The binder covered a mixed surface on a nuclear transport factor 2 family protein from Actinomycetes: strands bearing acidic and aromatic side chains, a loop with a proline and an aspartate, and helices presenting a tryptophan and arginines. The binder was a 114-residue nanobody (VHH). All structures were computed, and every effect on binding was a model's judgment of a predicted interface, never a measurement.

Target sequence: MDAMRLDEVGVREQLVGAALDYLDGWFDGDVDRMRRALHPSLAKRSPGPDGELDELSAAWLVGATAEGRGRSRDVPDRAIDVEVVDVHGDIAAVVVRSAVYREYLHLVRDQAGWRIINVLWAWT

Starting nanobody: DVQLQESGGGLVQAGGSLRLSCAASGSLLDLYSVGWWRQAPGKEREFVARIGDSGKIRLADSVKGRFTISIDSAENTLALQMNRLKPEDTAVYYCFAQGRRSYWGQGTQVTVSS

Computed backbone of the complex, before any changes:
């Protein structure tokens, strides 16, 4: 084992897995992946074109994924990069970069694992 | 890329109504936000109305109760129904859509005479 501890590798893998479930689930229209990634209390926000914040819920995201809204926004090379910024106990911060979106995620861990509870995003 | 074409502008007396239409070359439902902005002579372009990703509608305070925004998904058109028009509504009205990029129509003139 190199400089990285086994428990740290496991947590990083779980956080990356949740971020990929979210973004690949979105693009693939994969409801099971999306549900797995999202905390039920998720809030997803972005500045709107009129300067007001738009806000979306976990339920909306799951429904939109099922309708293929993410598929309609997909591109041939997603170029997904996941950076775990910080982990502190049962909370974490992750940056997800792709060809389409820049997303700042907060995740929380409970008995069900790591799930996304906040998203702040913009177009790349 | 999305191209937007407005129609329905014209001259109307105060208190009257107009319906603006915007035809799009790509699906409006696949865009993050679609809406209308306007620009009066000598003023900056200002927000009028939008429909966001969730279908949530936002209207500028100055037009609430008078204007209605909608999408006809079968015709792939965005509409702005403008009732009880006032001279201060006189402007060029622009169809606007935002996905990964912002798209603007050419604008249609609305003139409200007193």

Residues are numbered sequentially along each chain, without an antibody numbering scheme. In the starting model, the nanobody's CDR1 reached target R69, D54, W121 and W123. CDR2 met target W60, the helical arginines and the acidic stretch from D50 to D54, while CDR3 lay against target P49, A99, V100 and W123. Framework residues W37 and F47 helped cover the target's P49–D50 loop. Each step edited the incumbent, the best design up to that point, and was compared with it.

## Step 1: D53A

D53A, in CDR2, left computed binding about level. The aspartate had formed salt bridges with target R69 and R73 and packed on target W60. Alanine kept only the packing, and neighboring binder S54 lost its own contact with W60. The contacts did not explain why removing the charge cost so little. The starting design remained the incumbent.

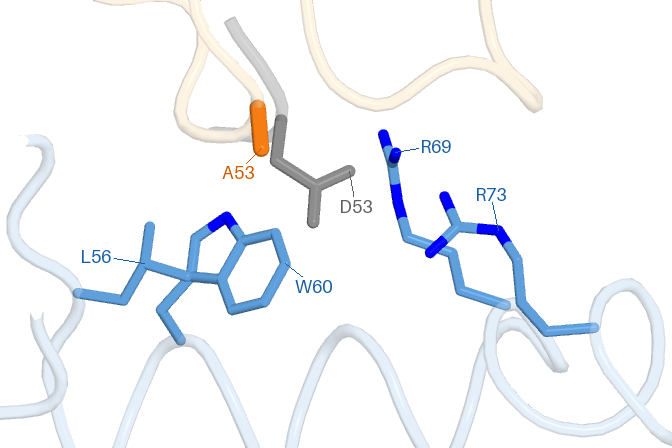
D53A near target L56, W60, R69 and R73, with the old side chain in gray, the new one in orange and target residues in blue. Each close-up shows one of several predicted models, with close polar atoms joined by dashes; the text goes by what most predictions agree on, which may be fewer bonds.

## Step 2: L31D

With L31D in CDR1, the design was neither a better nor a poorer predicted binder. Leucine had only grazed target R69 and R73. Aspartate hydrogen-bonded to target S72 and made a backbone hydrogen bond to R73, but formed no salt bridge. Binder S54 gained a backbone hydrogen bond to target W60, while binder D53 stopped packing there. Exposed hydrogen bonds compete with water, which may be why these added little. The edit was not kept.

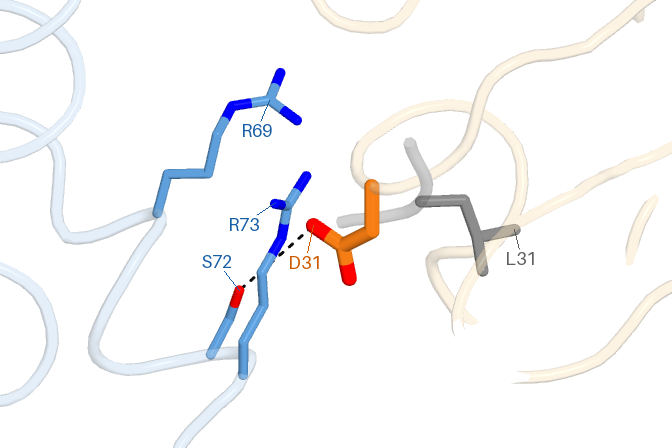
L31D beside target R69, S72 and R73.

## Step 3: L31F and G99A

L31F in CDR1 and G99A in CDR3 together made a better predicted binder. F31 made a backbone hydrogen bond to target R73, whereas binder A99 gave up the glycine's backbone hydrogen bond to target W123 and was left in marginal contact.

Binder Y32, though unedited, changed partners. It left target D54, packed on R73 and Y101, and hydrogen-bonded to Y101, all while staying against W121 and W123. That fuller setting for its ring plausibly supplied the gain, but neither edit could be credited separately. Both were carried into the new incumbent.

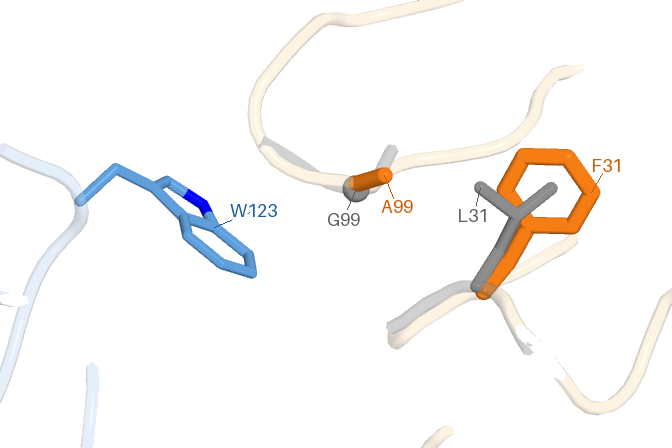
L31F and G99A, with target W123 drawn.

## Step 4: D30H

Computed binding went down sharply with D30H in CDR1. The aspartate had lain at the fringe of target S72 and R73. Histidine hydrogen-bonded to the S72 backbone and made a backbone hydrogen bond to R73, and binder A99 now packed on target W123. However, binder Y32 lost its contacts with target R73 and Y101. The likely lesson was that new bonds at the edge of the loop could not make up for unseating the tyrosine. D30 stayed.

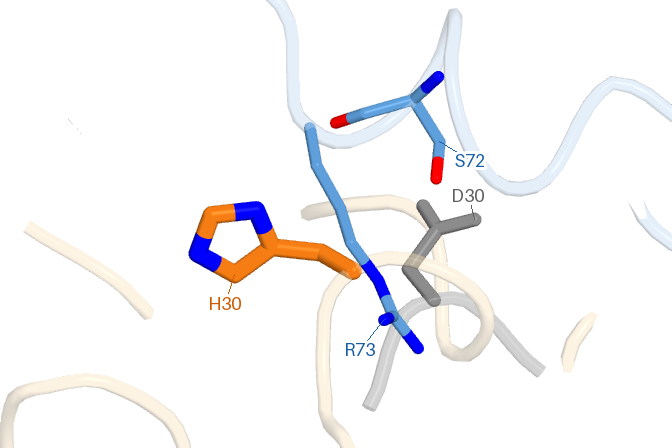
D30H next to target S72 and R73.

## Step 5: R100V

R100V, in CDR3, gave a poorer predicted binder. The arginine had packed on target V100 and W123 and hydrogen-bonded to the backbone of target A99. Valine, short and without a polar tip, lost that bond and only brushed the residues the arginine had packed on. New packing of binder Q98 on W123 evidently did not compensate. The position seemed to need reach and a hydrogen-bond donor, and the arginine was retained.

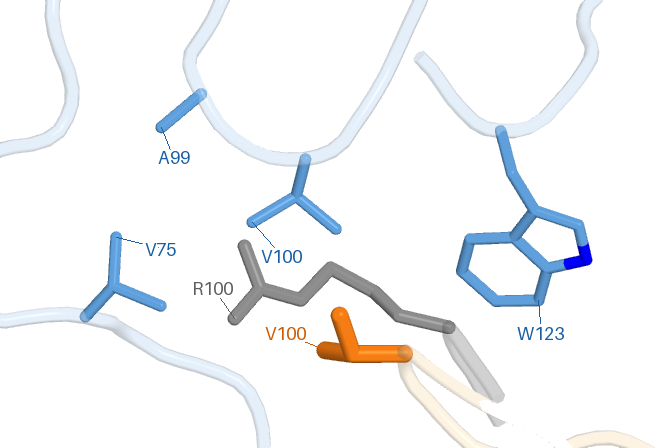
R100V with target V75, A99, V100 and W123.

## Step 6: Y32R and R100G

Pairing Y32R in CDR1 with R100G in CDR3 sent computed binding far down. The model could not place this nanobody with confidence, so there were no new contacts to interpret. The edits removed the ring that had lain against target R73, Y101, W121 and W123, along with the side chain that had reached target A99, V100 and W123. Stripping both from around W123 may have left too little to anchor the binder, though their shares could not be separated. Neither was kept.

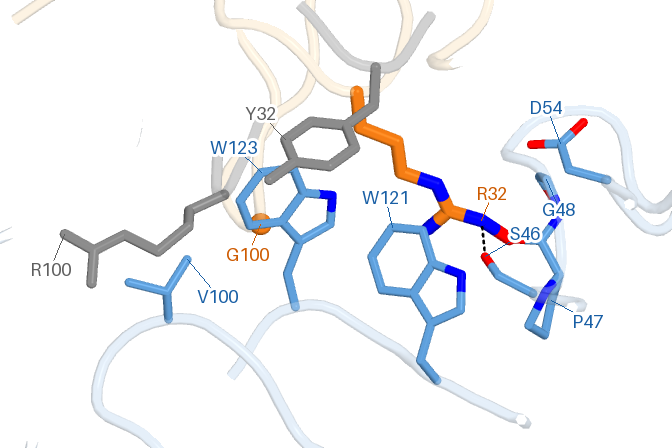
Y32R and R100G, shown with target S46, P47, G48, D54, V100, W121 and W123.

## Step 7: Y32W

The CDR1 edit Y32W produced a much poorer predicted binder. Tryptophan still packed on target W121 and W123, but it met G48 in place of R73 and Y101, and the hydrogen bond to Y101 disappeared. Binder F31 also lost its backbone hydrogen bond to target R73. The larger ring apparently could not sit where tyrosine had, so being aromatic was not sufficient. The incumbent stood.

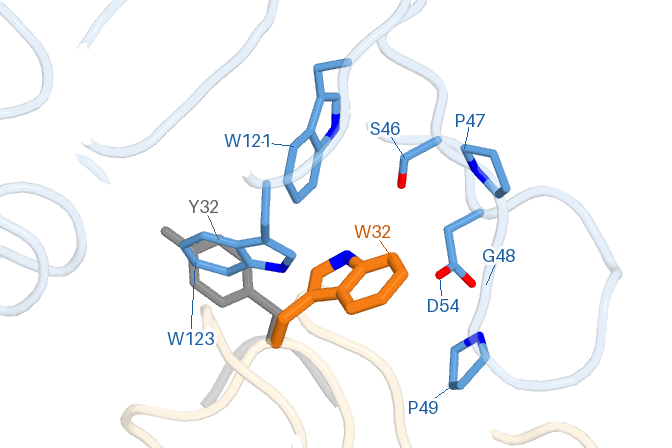
Y32W among target S46, P47, G48, P49, D54, W121 and W123.

## Step 8: R100E

When R100E was made in CDR3, computed binding went down. Glutamate had only slight contact with target W123, losing the arginine's packing and its hydrogen bond to the backbone of target A99. A carboxylate cannot donate to a backbone carbonyl, the probable partner there, so length and polarity alone seemed inadequate. The edit was dropped.

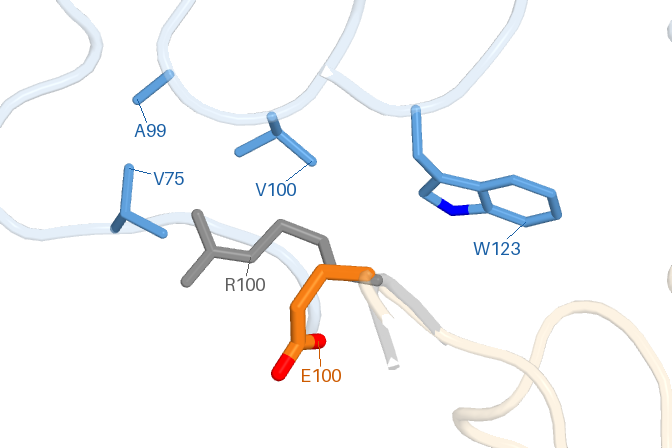
R100E with target V75, A99, V100 and W123.

## Step 9: R100Q

R100Q, at the same CDR3 position, left computed binding essentially unchanged. Glutamine kept the hydrogen bond to the backbone of target A99 and the packing on W123, though not on V100. Binder Q98 also packed on W123. Glutamine resembles glutamate in size but can donate hydrogen bonds. Taken with the valine and glutamate results, this suggested that a long donor mattered more than a positive charge. With no gain, R100 stayed in the incumbent.

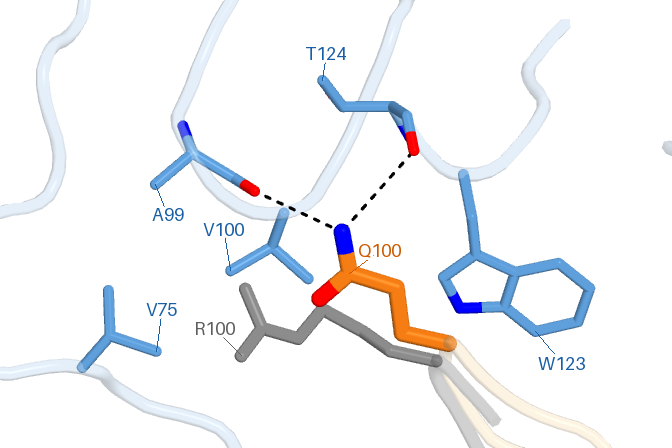
R100Q with target V75, A99, V100, W123 and T124.

## Step 10: Y32V and R58P

The design carrying Y32V in CDR1 and R58P in CDR2 was a far poorer predicted binder. Of the tyrosine's partners, valine retained only target W123, and binder F31 lost its backbone hydrogen bond to target R73. Proline gave up the arginine's packing and salt bridge with target E52 and hardly reached target D50. It also restricts the backbone, which may have added strain. Separate parts of the interface were thinned at once, so the loss could not be assigned to either edit. Both were discarded.

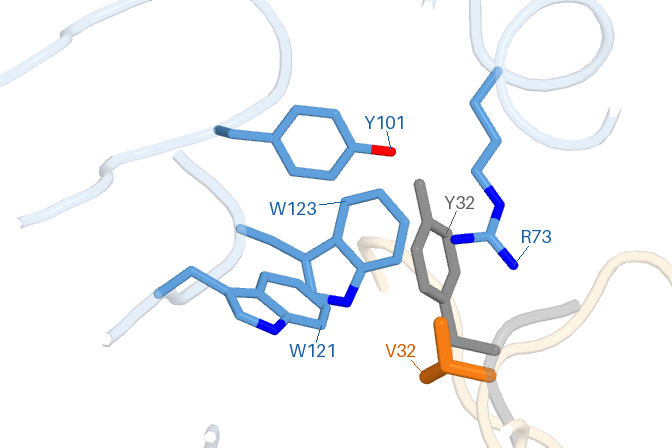
Y32V with target R73, Y101, W121 and W123.

## Step 11: D53Q

D53Q in CDR2 brought computed binding down. Glutamine packed on target L56 and W60 and hydrogen-bonded to R69, but could not reproduce the aspartate's salt bridges with R69 and R73. Elsewhere, binder F31 lost its bond to target R73, binder Y32 its packing on Y101, and binder R50 its packing on P49. The charge may have been holding R73 where this incumbent's CDR1 could use it. D53 was retained.

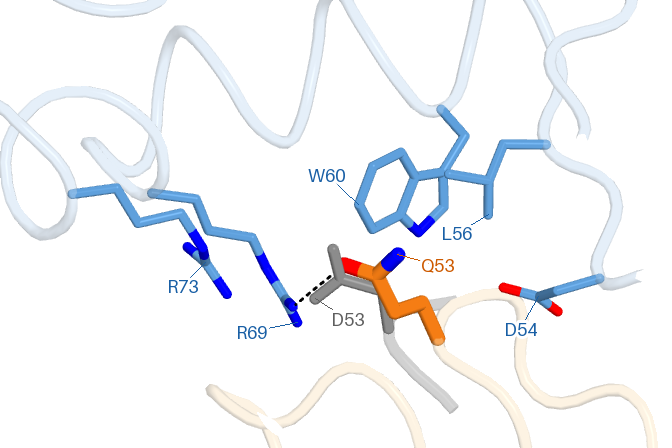
D53Q with target D54, L56, W60, R69 and R73.

## Step 12: S54N

Computed binding went up with S54N in CDR2. In the incumbent, serine had scarcely reached target L56 and W60. Asparagine packed on both and hydrogen-bonded to the backbone of target E55, with no contacts lost elsewhere. The somewhat larger side chain seemed to fill spare room while offering an amide to the strand's backbone. This design became the incumbent.

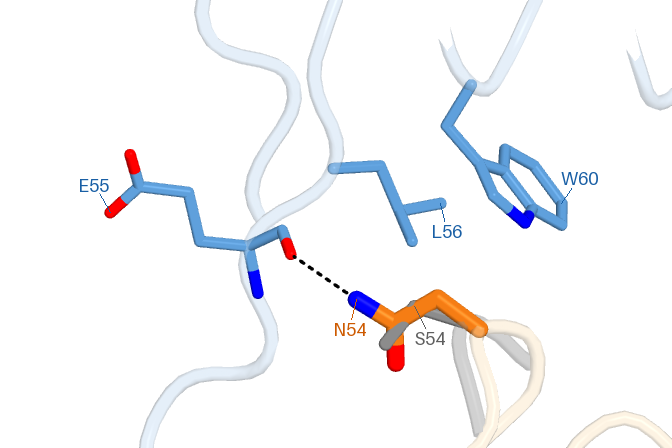
S54N against target E55, L56 and W60.

## Step 13: D53A

Made on the incumbent that now carried N54, the CDR2 edit D53A gave a poorer predicted binder. Alanine again kept the packing on target W60 and lost the salt bridges with R69 and R73. This time binder F31 and Y32 also lost their hold on R73, and Y32 traded its hydrogen bond to target Y101 for bonds to target S46 and D54.

The starting design had lacked those CDR1 contacts with R73 and Y101, which could explain why it tolerated the same edit in step 1. The aspartate stayed.

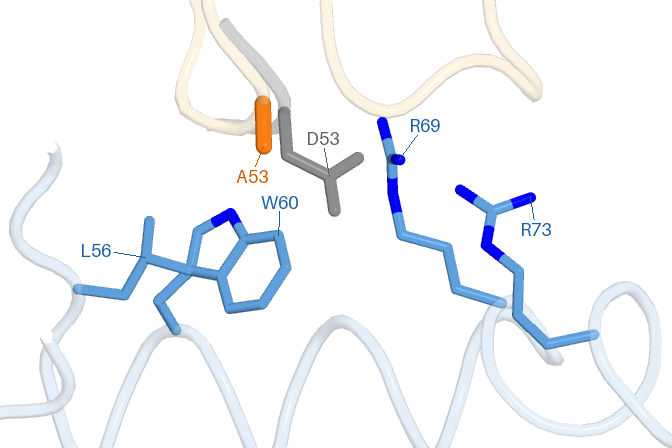
D53A with target L56, W60, R69 and R73.

## Step 14: R50I

R50I, in CDR2, yielded a better predicted binder. The arginine had packed on target P49 and D50 and formed salt bridges with target D50 and D54. Isoleucine kept only the packing on P49. Meanwhile, binder R58 gained a salt bridge with target D54, and binder D53 a backbone hydrogen bond to target R69.

A compact hydrophobic side chain suits a proline ring, and it may have avoided the cost of burying a charge while R58 took over the pairing with D54. R50I was carried forward.

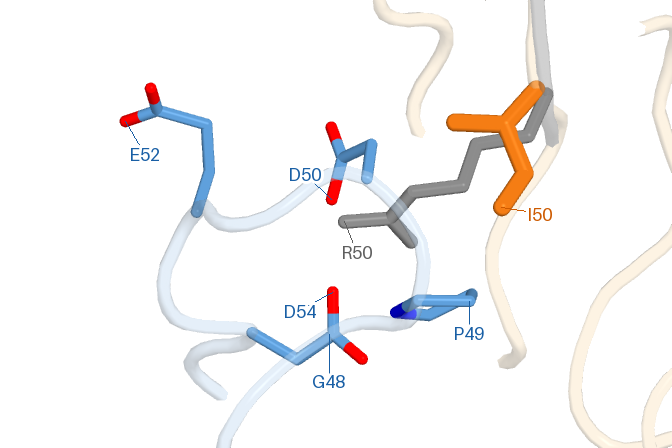
R50I near target G48, P49, D50, E52 and D54.

## Step 15: I50M and R100G

Computed binding went down steeply when I50M in CDR2 was combined with R100G in CDR3. Methionine still packed on target P49 and added D50. Glycine lost the arginine's hydrogen bond to target A99 and its packing on V100, keeping only a faint contact with W123. CDR1 loosened too: binder L29 and F31 lost their backbone hydrogen bonds to target R69 and R73, and Y32 its packing on target Y101. Earlier results at binder position 100 made glycine a plausible cause, but methionine was never tested alone. The incumbent was unchanged.

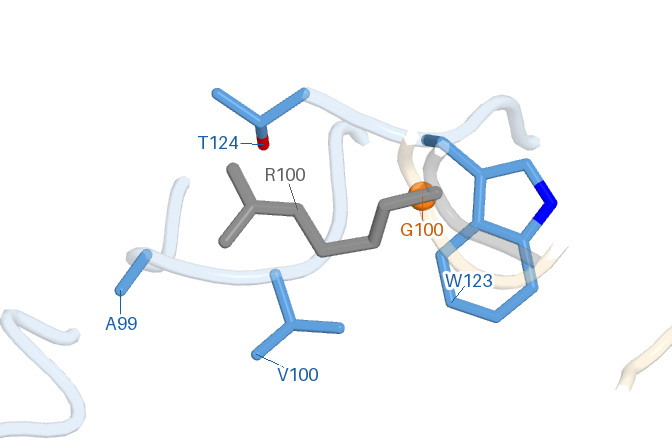
R100G with target A99, V100, W123 and T124.

## Step 16: Y32F

Y32F in CDR1 made the nanobody a poorer predicted binder. Without the hydroxyl, the hydrogen bond to target Y101 was gone, and the ring packed on target D54, W121 and W123, away from R73 and Y101. Binder F31 and D53 lost their backbone hydrogen bonds to target R73 and R69. On target W123, binder Q98 lost its packing while binder A99 gained a backbone hydrogen bond. The hydroxyl therefore appeared to help position the ring, and with it the surrounding loops. Tyrosine was kept.

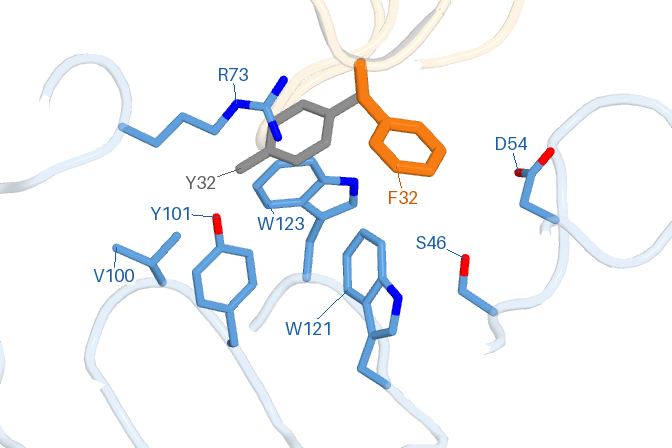
Y32F among target S46, D54, R73, V100, Y101, W121 and W123.

## Step 17: D53A

On the incumbent carrying I50, D53A in CDR2 sent computed binding down. The salt bridges with target R69 and R73 and the backbone hydrogen bond to R69 were lost, and alanine packed on target D54 and L56 instead of W60. Binder F31 switched its backbone hydrogen bond from R73 to R69. Binder Y32 gave up R73 and its bond to Y101 for contacts with target S46 and D54. As in step 13, the aspartate seemed to support CDR1 through R73, and the edit was not adopted.

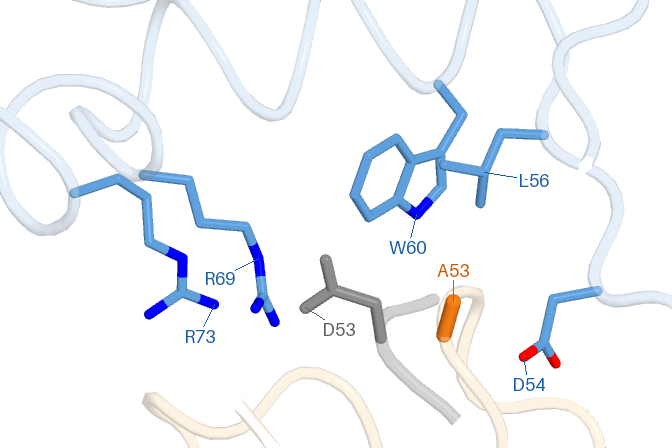
D53A with target D54, L56, W60, R69 and R73.

## The resulting design

The best design was the incumbent from step 14, carrying L31F, R50I, S54N and G99A. It was a far better predicted binder than the start, and its interface was modelled with confidence.

Final nanobody: DVQLQESGGGLVQAGGSLRLSCAASGSLLDFYSVGWWRQAPGKEREFVAIIGDNGKIRLADSVKGRFTISIDSAENTLALQMNRLKPEDTAVYYCFAQARRSYWGQGTQVTVSS

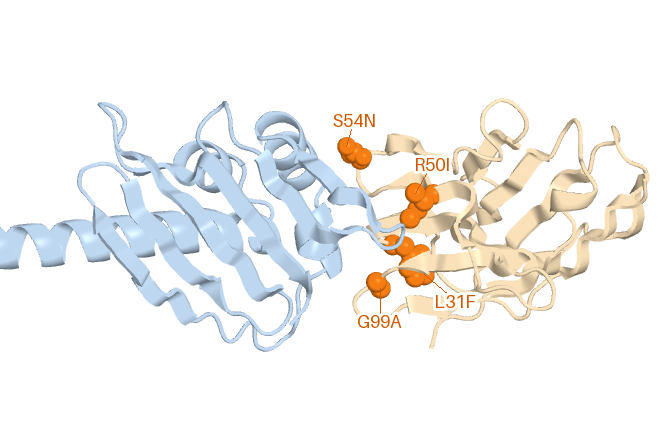
The whole final complex, with the target in pale blue, the binder in pale orange and the side chains that differ from the start as orange spheres.

## What the target wanted

The predictions favored tyrosine at binder position 32, packed among target R73, Y101, W121 and W123 and hydrogen-bonded to Y101. That arrangement arrived with F31 and A99 together. Once it was in place, aspartate was preferred at binder position 53, paired with target R69 and R73. Binder position 100 did best with a long hydrogen-bond donor, arginine or glutamine, reaching the backbone of target A99 and lying on W123.

Isoleucine was favored over arginine at binder position 50, joining W37 and F96 around target P49, while binder R58 served the acidic target residues D50, E52 and D54. Asparagine suited binder position 54, where its packing on target L56 and W60 persisted in the final model although its bond to E55 did not.

The predictions argued against resizing binder Y32 or removing its hydroxyl, neutralizing binder D53 in the improved designs, placing a short or acidic side chain at binder position 100, and putting histidine at position 30. New contacts tended not to help when they came at the expense of CDR1's hold on target R73 and Y101.